The surface this binder covers is a set of strands and adjoining loops on an Arm DNA-binding domain-containing protein from Acetobacteraceae. Arginines and a lysine lie there among aspartates, small polar residues and exposed aromatic rings. The binder is a helical minibinder of 79 residues. Every structure and outcome here is computed by a model, plausible but never checked by measurement.

Target sequence: MHPVEEAIPRISKRIIATLQPAEKDYIVSDDQVAGFALRVWPSGRMSYVVHYRSNGRFRRYTIGHHGPWTADKACDEAIKILAQRSGRAHPTPGRSFPSACGG

Starting binder: QLSVELFVHDMKAIGIEDARKFEKMKRELREAYREGKLSLSGLYMLQSIWNEIIDKGFTEKELVRAFMRALRFIRRLEQ

Structure prediction before any mutation:
Amino acid sequence: MHPVEEAIPRISKRIIATLQPAEKDYIVSDDQVAGFALRVWPSGRMSYVVHYRSNGRFRRYTIGHHGPWTADKACDEAIKILAQRSGRAHPTPGRSFPSACGG
Amino acid sequence: QLSVELFVHDMKAIGIEDARKFEKMKRELREAYREGKLSLSGLYMLQSIWNEIIDKGFTEKELVRAFMRALRFIRRLEQ
């Protein structure tokens, strides 16, 4: 389907408002930050998570709950965690990381 | 709300490196749904199992195998 190329969801306040709980918890992955995701619980509670590899094994780290954490703040934290795990780019100390995550 | 393509997007984001295995996972899932051997309810069940699998600390090979087992199991339940 043509929209699939451009409709890959970015975790944002708008997208979060469309999510509905299911019988079991499920994951919605972010398009912009690989591994960053939102976990939706049957109660309707949501947690921000980041997926990465460590020693050839898949791992998932919980950043925090949606509410106290915003999508933008959680995305920034995910970038930081991924940089620590992969040795990739991290926010420049003297400059705020641009909100490539949105918000 | 869940669709096969949204689930495929979720799977892709995990970063399976073996392209042949990932294409097989996608093909098996799409065919099962298209042939009516996997309902929308079954797709939600598979997503729940997928979420649990991610927490197990599997290698890529173990994760792919667990996915295939889960998909086959759900298909048998819905026969």

Each mutant is built on the reference, the best design so far, and compared with it. Edits always name binder residues.

What happens with I14->M + E60->D + E62->R? Binder I14 rests against target H51 and F58, E60 touches that same ring and forms a salt bridge with target R53, and E62 pairs with target R57.

Prediction: The mutant ranks far lower, and the model cannot place it reliably. Shortening one acid and reversing the charge of another could undo both arginine pairings, though no edit is tested alone.

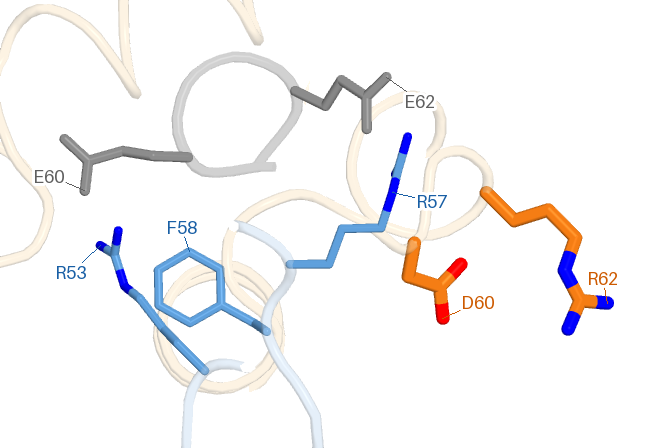
E60->D and E62->R, overlaid on the reference pose near target R53, R57 and F58, with old side chains gray, new ones orange and target residues blue. These views use one predicted model apiece and draw its polar contacts as dashes; a bond that most other predictions lack is treated as absent in the text.

How does T59->E + E60->D + L63->F fare? Binder T59 leans on target R57, E60 pairs with target R53, and both E60 and L63 meet target F58.

Prediction: It scores far below the reference, with no dependable binding arrangement. E60->D is common to both mutants so far, suggesting that glutamate's reach matters, but a bulky ring at 63 could also crowd target F58.

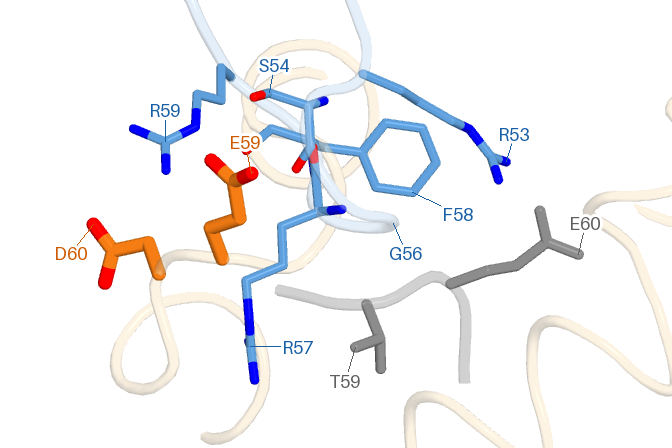
E60->D and T59->E, overlaid on the reference pose near target R53, R57, F58 and R59.

What does A13->N do? This alanine in the binder's first helix only grazes target S29 and G35.

Prediction: The edit is strongly beneficial, and the mutant becomes the reference. N13 settles against S29 and G35 and hydrogen bonds to target H51, the backbone of target F36 and, through its own backbone, target R88. An amide can both donate and accept hydrogen bonds, so it probably satisfies polar groups that a methyl leaves unpaired.

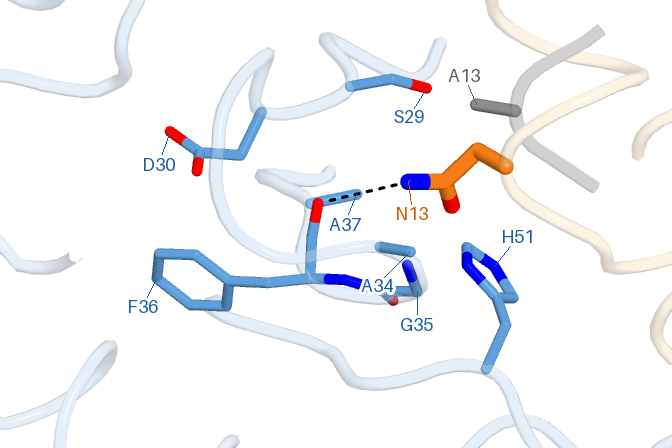
A13->N beside target S29, G35, F36 and H51.

What about F58->Y? Binder F58, in a loop, shares a backbone-to-backbone hydrogen bond with the target's own F58.

Prediction: The change is neutral, and the reference stays. Tyrosine makes the same bond, as one would expect of a contact that does not involve the ring.

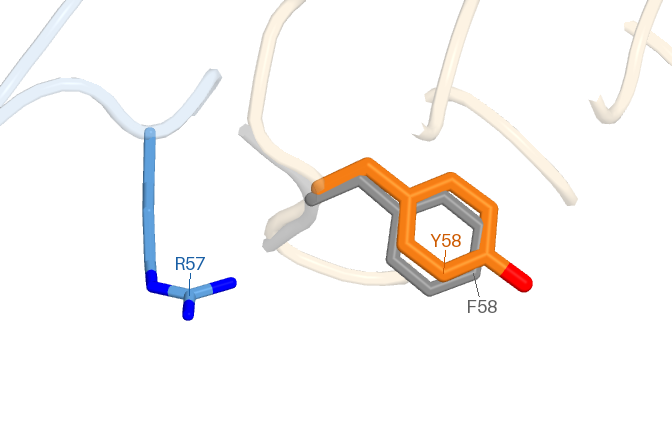
F58->Y near target R57.

Where does Q1->M + H9->I + G57->W rank? Binder Q1 has no lasting partner, H9 touches target I8 and S29 and hydrogen bonds to the backbone of target S29 and D30, and the G57 backbone bonds to target R57.

Prediction: Far lower, and its placement on the target is uncertain. Glycine allows turns that tryptophan resists, and isoleucine lacks histidine's flat ring, so either edit could be responsible.

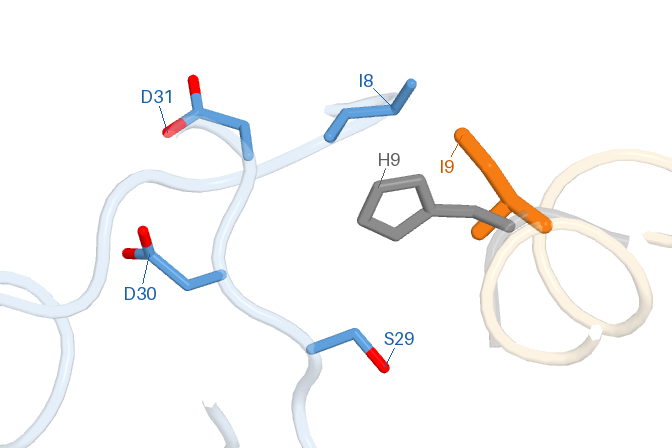
H9->I, overlaid on the reference pose among target I8, S29, D30 and D31.

What follows from D10->N + I54->V? Binder D10 hydrogen bonds to target S29, and I54, in the third helix, lies against target R60.

Prediction: The pair is advantageous, and both edits are carried forward. N10 and V54 keep those partners, while a bond from the binder's G15 backbone to target R53 disappears, so the contacts do not explain the gain. Shedding a negative charge near target D30 and D31 may help, but neither edit is isolated.

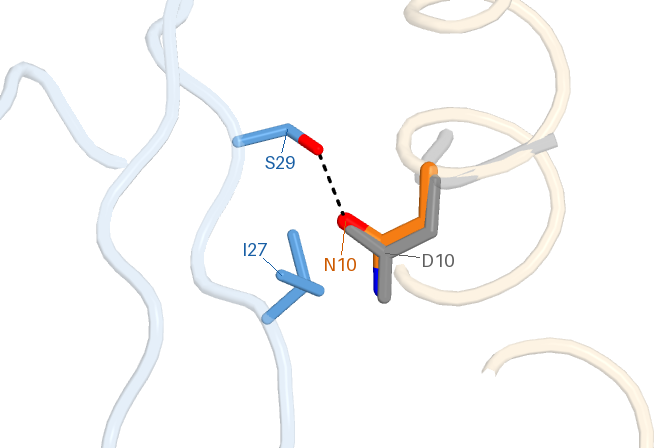
D10->N beside target I27 and S29.

How does the same position respond to N10->H? The asparagine's partner is target S29, through a hydrogen bond.

Prediction: The mutant scores far below the reference. H10 keeps the bond and also touches target I27, but binder N13 trades its bond to target H51 for one to the backbone of target D30. The ring may be too large for a spot that accommodates aspartate or asparagine, shifting the helix.

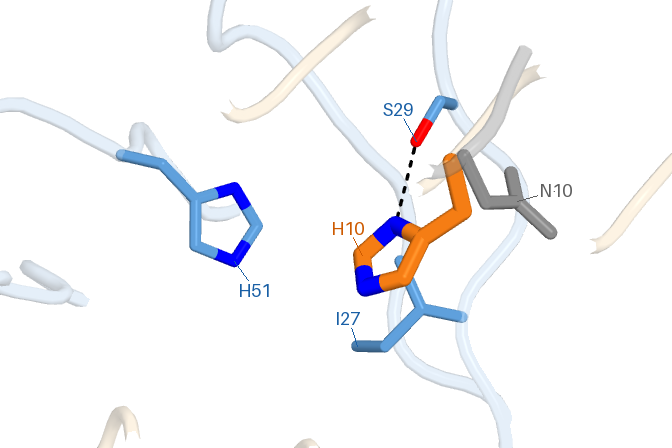
N10->H with target I27, S29 and H51.

What is the effect of F7->L + I16->L? Binder F7 makes no persistent contact with the target, and I16 just brushes target F58.

Prediction: Together they are highly damaging. L16 sits more firmly against target F58, but binder N13 loses its bonds to target F36 and H51, and V54 leaves target R60. Even conservative hydrophobic swaps can apparently reseat the binder.

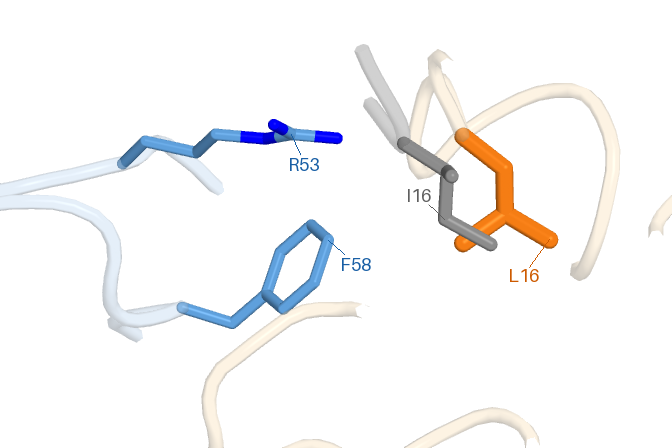
I16->L near target R53 and F58.

What comes of N13->E + E17->L? Binder N13 nestles against target S29 and G35 and bonds to target F36 and H51, while E17 forms a salt bridge with target R53.

Prediction: This mutant ranks far lower. E13 still touches S29 and makes a backbone bond with G35, but the bonds to F36 and H51 are gone. L17 turns to target F58, and binder D55 loses its salt bridges to target R39 and R60. Glutamate cannot donate hydrogen bonds as an amide does, and leucine cannot pair with arginine, so both edits may contribute.

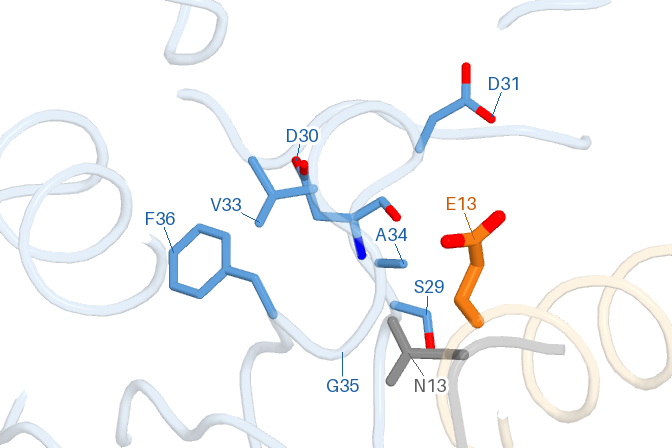
N13->E beside target S29, G35 and F36.

What does S3->Y bring? This serine near the binder's N terminus makes only glancing contact with target E6.

Prediction: The edit is deleterious. Tyrosine merely skims target M1, while binder N10 gains contact with target I27 and G15 regains its bond to target R53. These contacts offer no clear reason for the drop.

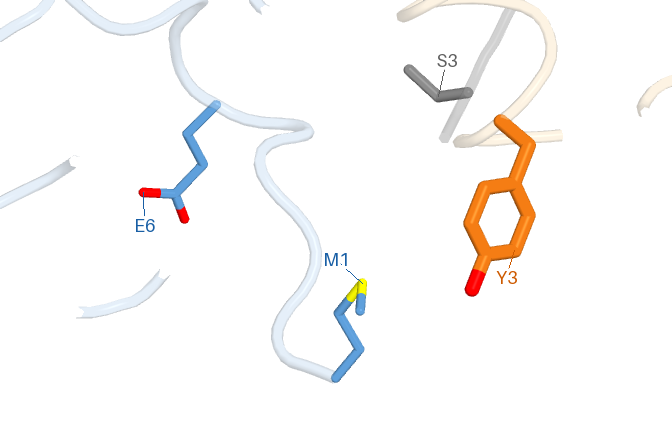
S3->Y near target M1 and E6.

How does H9->F + M45->E + E52->R compare? Binder H9 touches target I8, S29 and D31 and bonds to the backbone of target S29 and D30. M45 and E52, in the third helix, have no regular target partner.

Prediction: It scores above the reference and replaces it. F9 gives up the hydrogen bonds but lies across target I8, S29, D30 and D31, E45 forms a salt bridge with target K24, and R52 stays unpaired. The broader ring contact and the new charge pair are both plausible causes, and the credit cannot be divided.

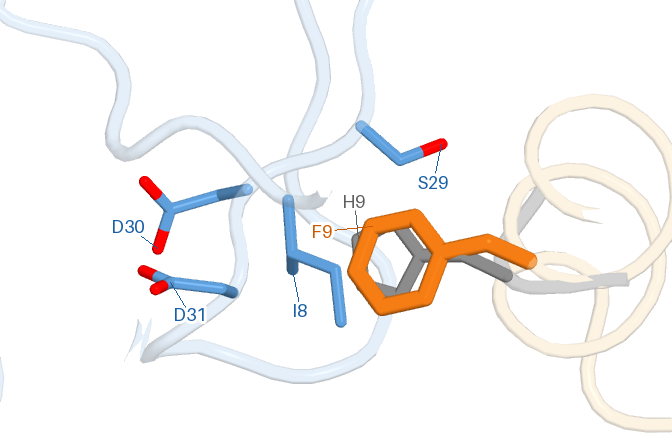
H9->F among target I8, S29, D30 and D31.

What happens with N13->K + N51->D? Binder N13 bonds to target H51 and the F36 backbone, and N51 bonds to target R60 and the backbone of target D25.

Prediction: The combination is severely deleterious, leaving the model unsure where the binder sits. Lysine may be too long for the site at 13, and aspartate at 51 removes a hydrogen bond donor while bringing negative charge near target D25.

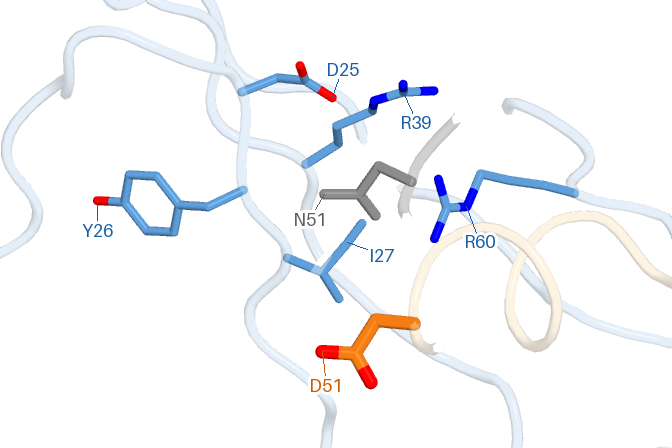
N51->D, overlaid on the reference pose near target D25, R39 and R60.

What does F58->Y do in the present reference? Binder F58 still meets target F58 backbone to backbone.

Prediction: It is tolerated, ranking about level, and is not kept. The bond persists, and the added hydroxyl again seems to matter little.

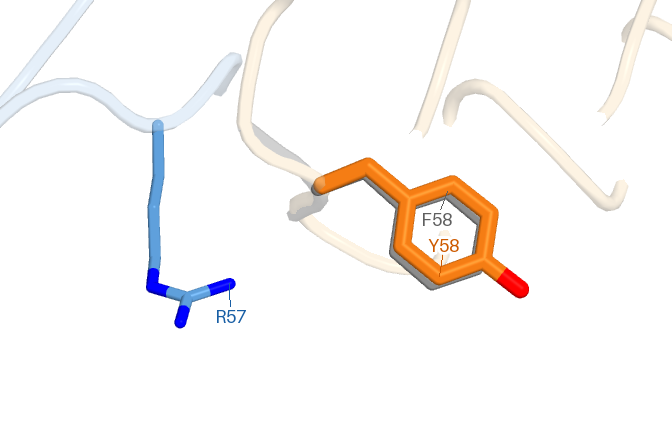
F58->Y alongside target R57.

Where does F7->L + A66->E + F73->E land? None of these residues, from the binder's first and fourth helices, is in sustained contact with the target.

Prediction: Far below the reference. The new side chains find no target partner either, and a few contacts gained elsewhere do not account for the fall. Shrinking one hydrophobic residue and putting charges in place of two others may disturb the binder's own fold.

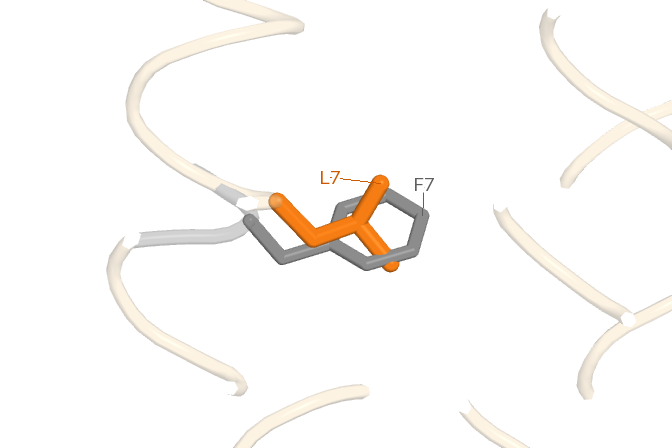
F7->L, with no target residue close enough to draw.

What about I74->V? This isoleucine in the binder's fourth helix lies away from the interface.

Prediction: The edit is neutral and is left behind. Valine also stays clear of the target, and the binder seems able to spare a methyl group here.

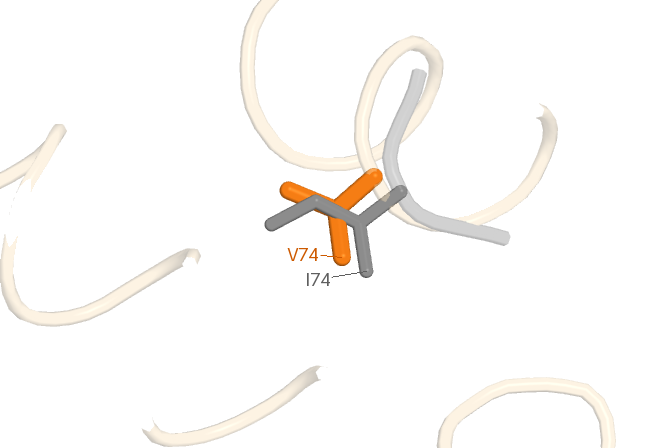
I74->V, with no target residue within drawing range.

How does L6->M fare? Binder L6, in the first helix, does not consistently reach the target.

Prediction: It ranks about the same, so the reference stands. M6 gains no partner, while binder N13 exchanges its bond to target H51 for bonds to target S29 and the G35 backbone. The H51 bond therefore appears replaceable in some settings.

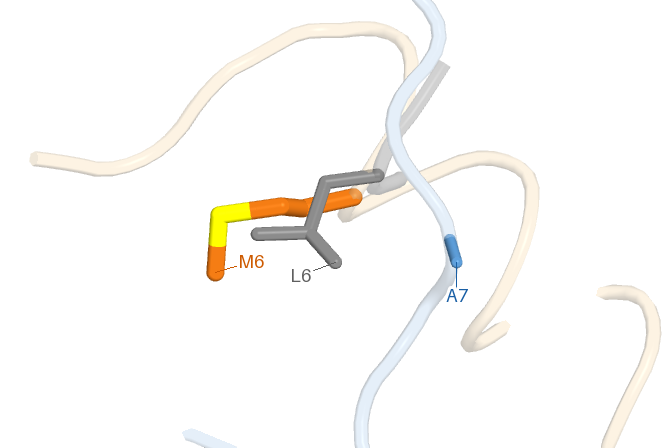
L6->M near target A7.

What is the result of F7->M? The phenylalanine holds no stable contact with the target.

Prediction: The mutant ranks lower, and methionine makes no such contact either. Both mutants containing F7->L also fell, so the ring may support the binder's fold or the seating of its first helix.

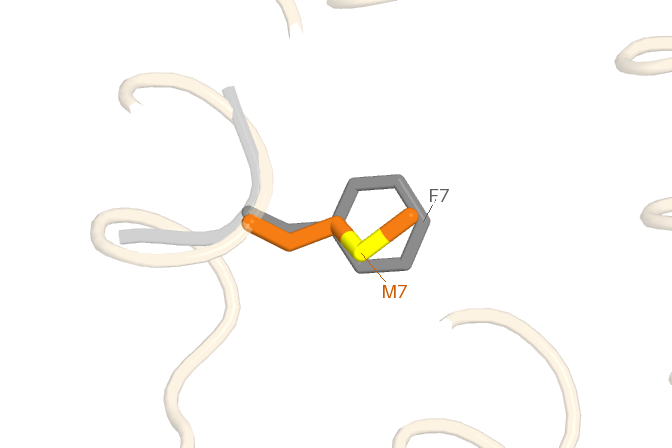
F7->M, with no target residue near enough to show.

The best design overall carries H9->F + D10->N + A13->N + M45->E + E52->R + I54->V. It ranks far above the start, and its predicted interface is confident.

Final binder: QLSVELFVFNMKNIGIEDARKFEKMKRELREAYREGKLSLSGLYELQSIWNRIVDKGFTEKELVRAFMRALRFIRRLEQ

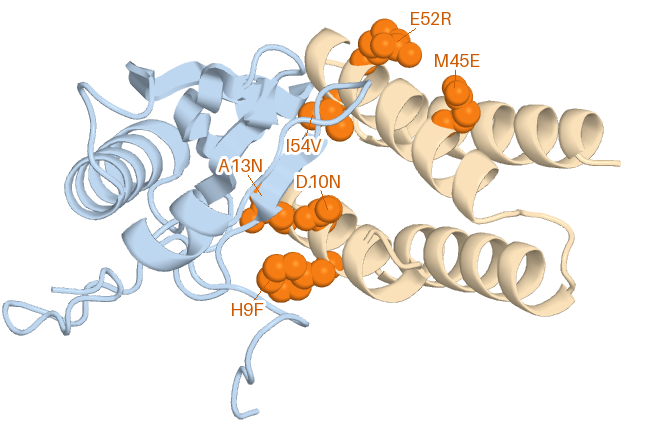
The whole final complex, with the target pale blue, the binder pale orange and side chains that differ from the start as orange spheres.

What, then, does this target want from a binder? The predictions most clearly favor asparagine at binder position 13, a compact amide that reaches target H51 and the F36 backbone. Beside it they favor a small polar residue at 10 for target S29 and, on the evidence of a combined mutant, phenylalanine at 9 over target I8 and S29 to D31.

The preferred design answers the target's positive charges with acids: binder E17 and E60 for target R53, E62 for R57, D55 for R39 and R60, and E45 for K24. Binder I14 and L63 give hydrophobic cover to target F58, while N51 and V54 meet target R60. The binder's loop at 57 and 58 bonds through its backbone, with phenylalanine or tyrosine equally acceptable at 58.

The predictions argue against histidine at binder position 10, tyrosine at 3 and replacing F7, even though it sits off the interface. Less certainly, since these edits come in groups, they disfavor a long charged residue at 13, aspartate at 51, tryptophan at 57, charges at 66 and 73, and shortening, removing or reversing the acids that face the target's arginines.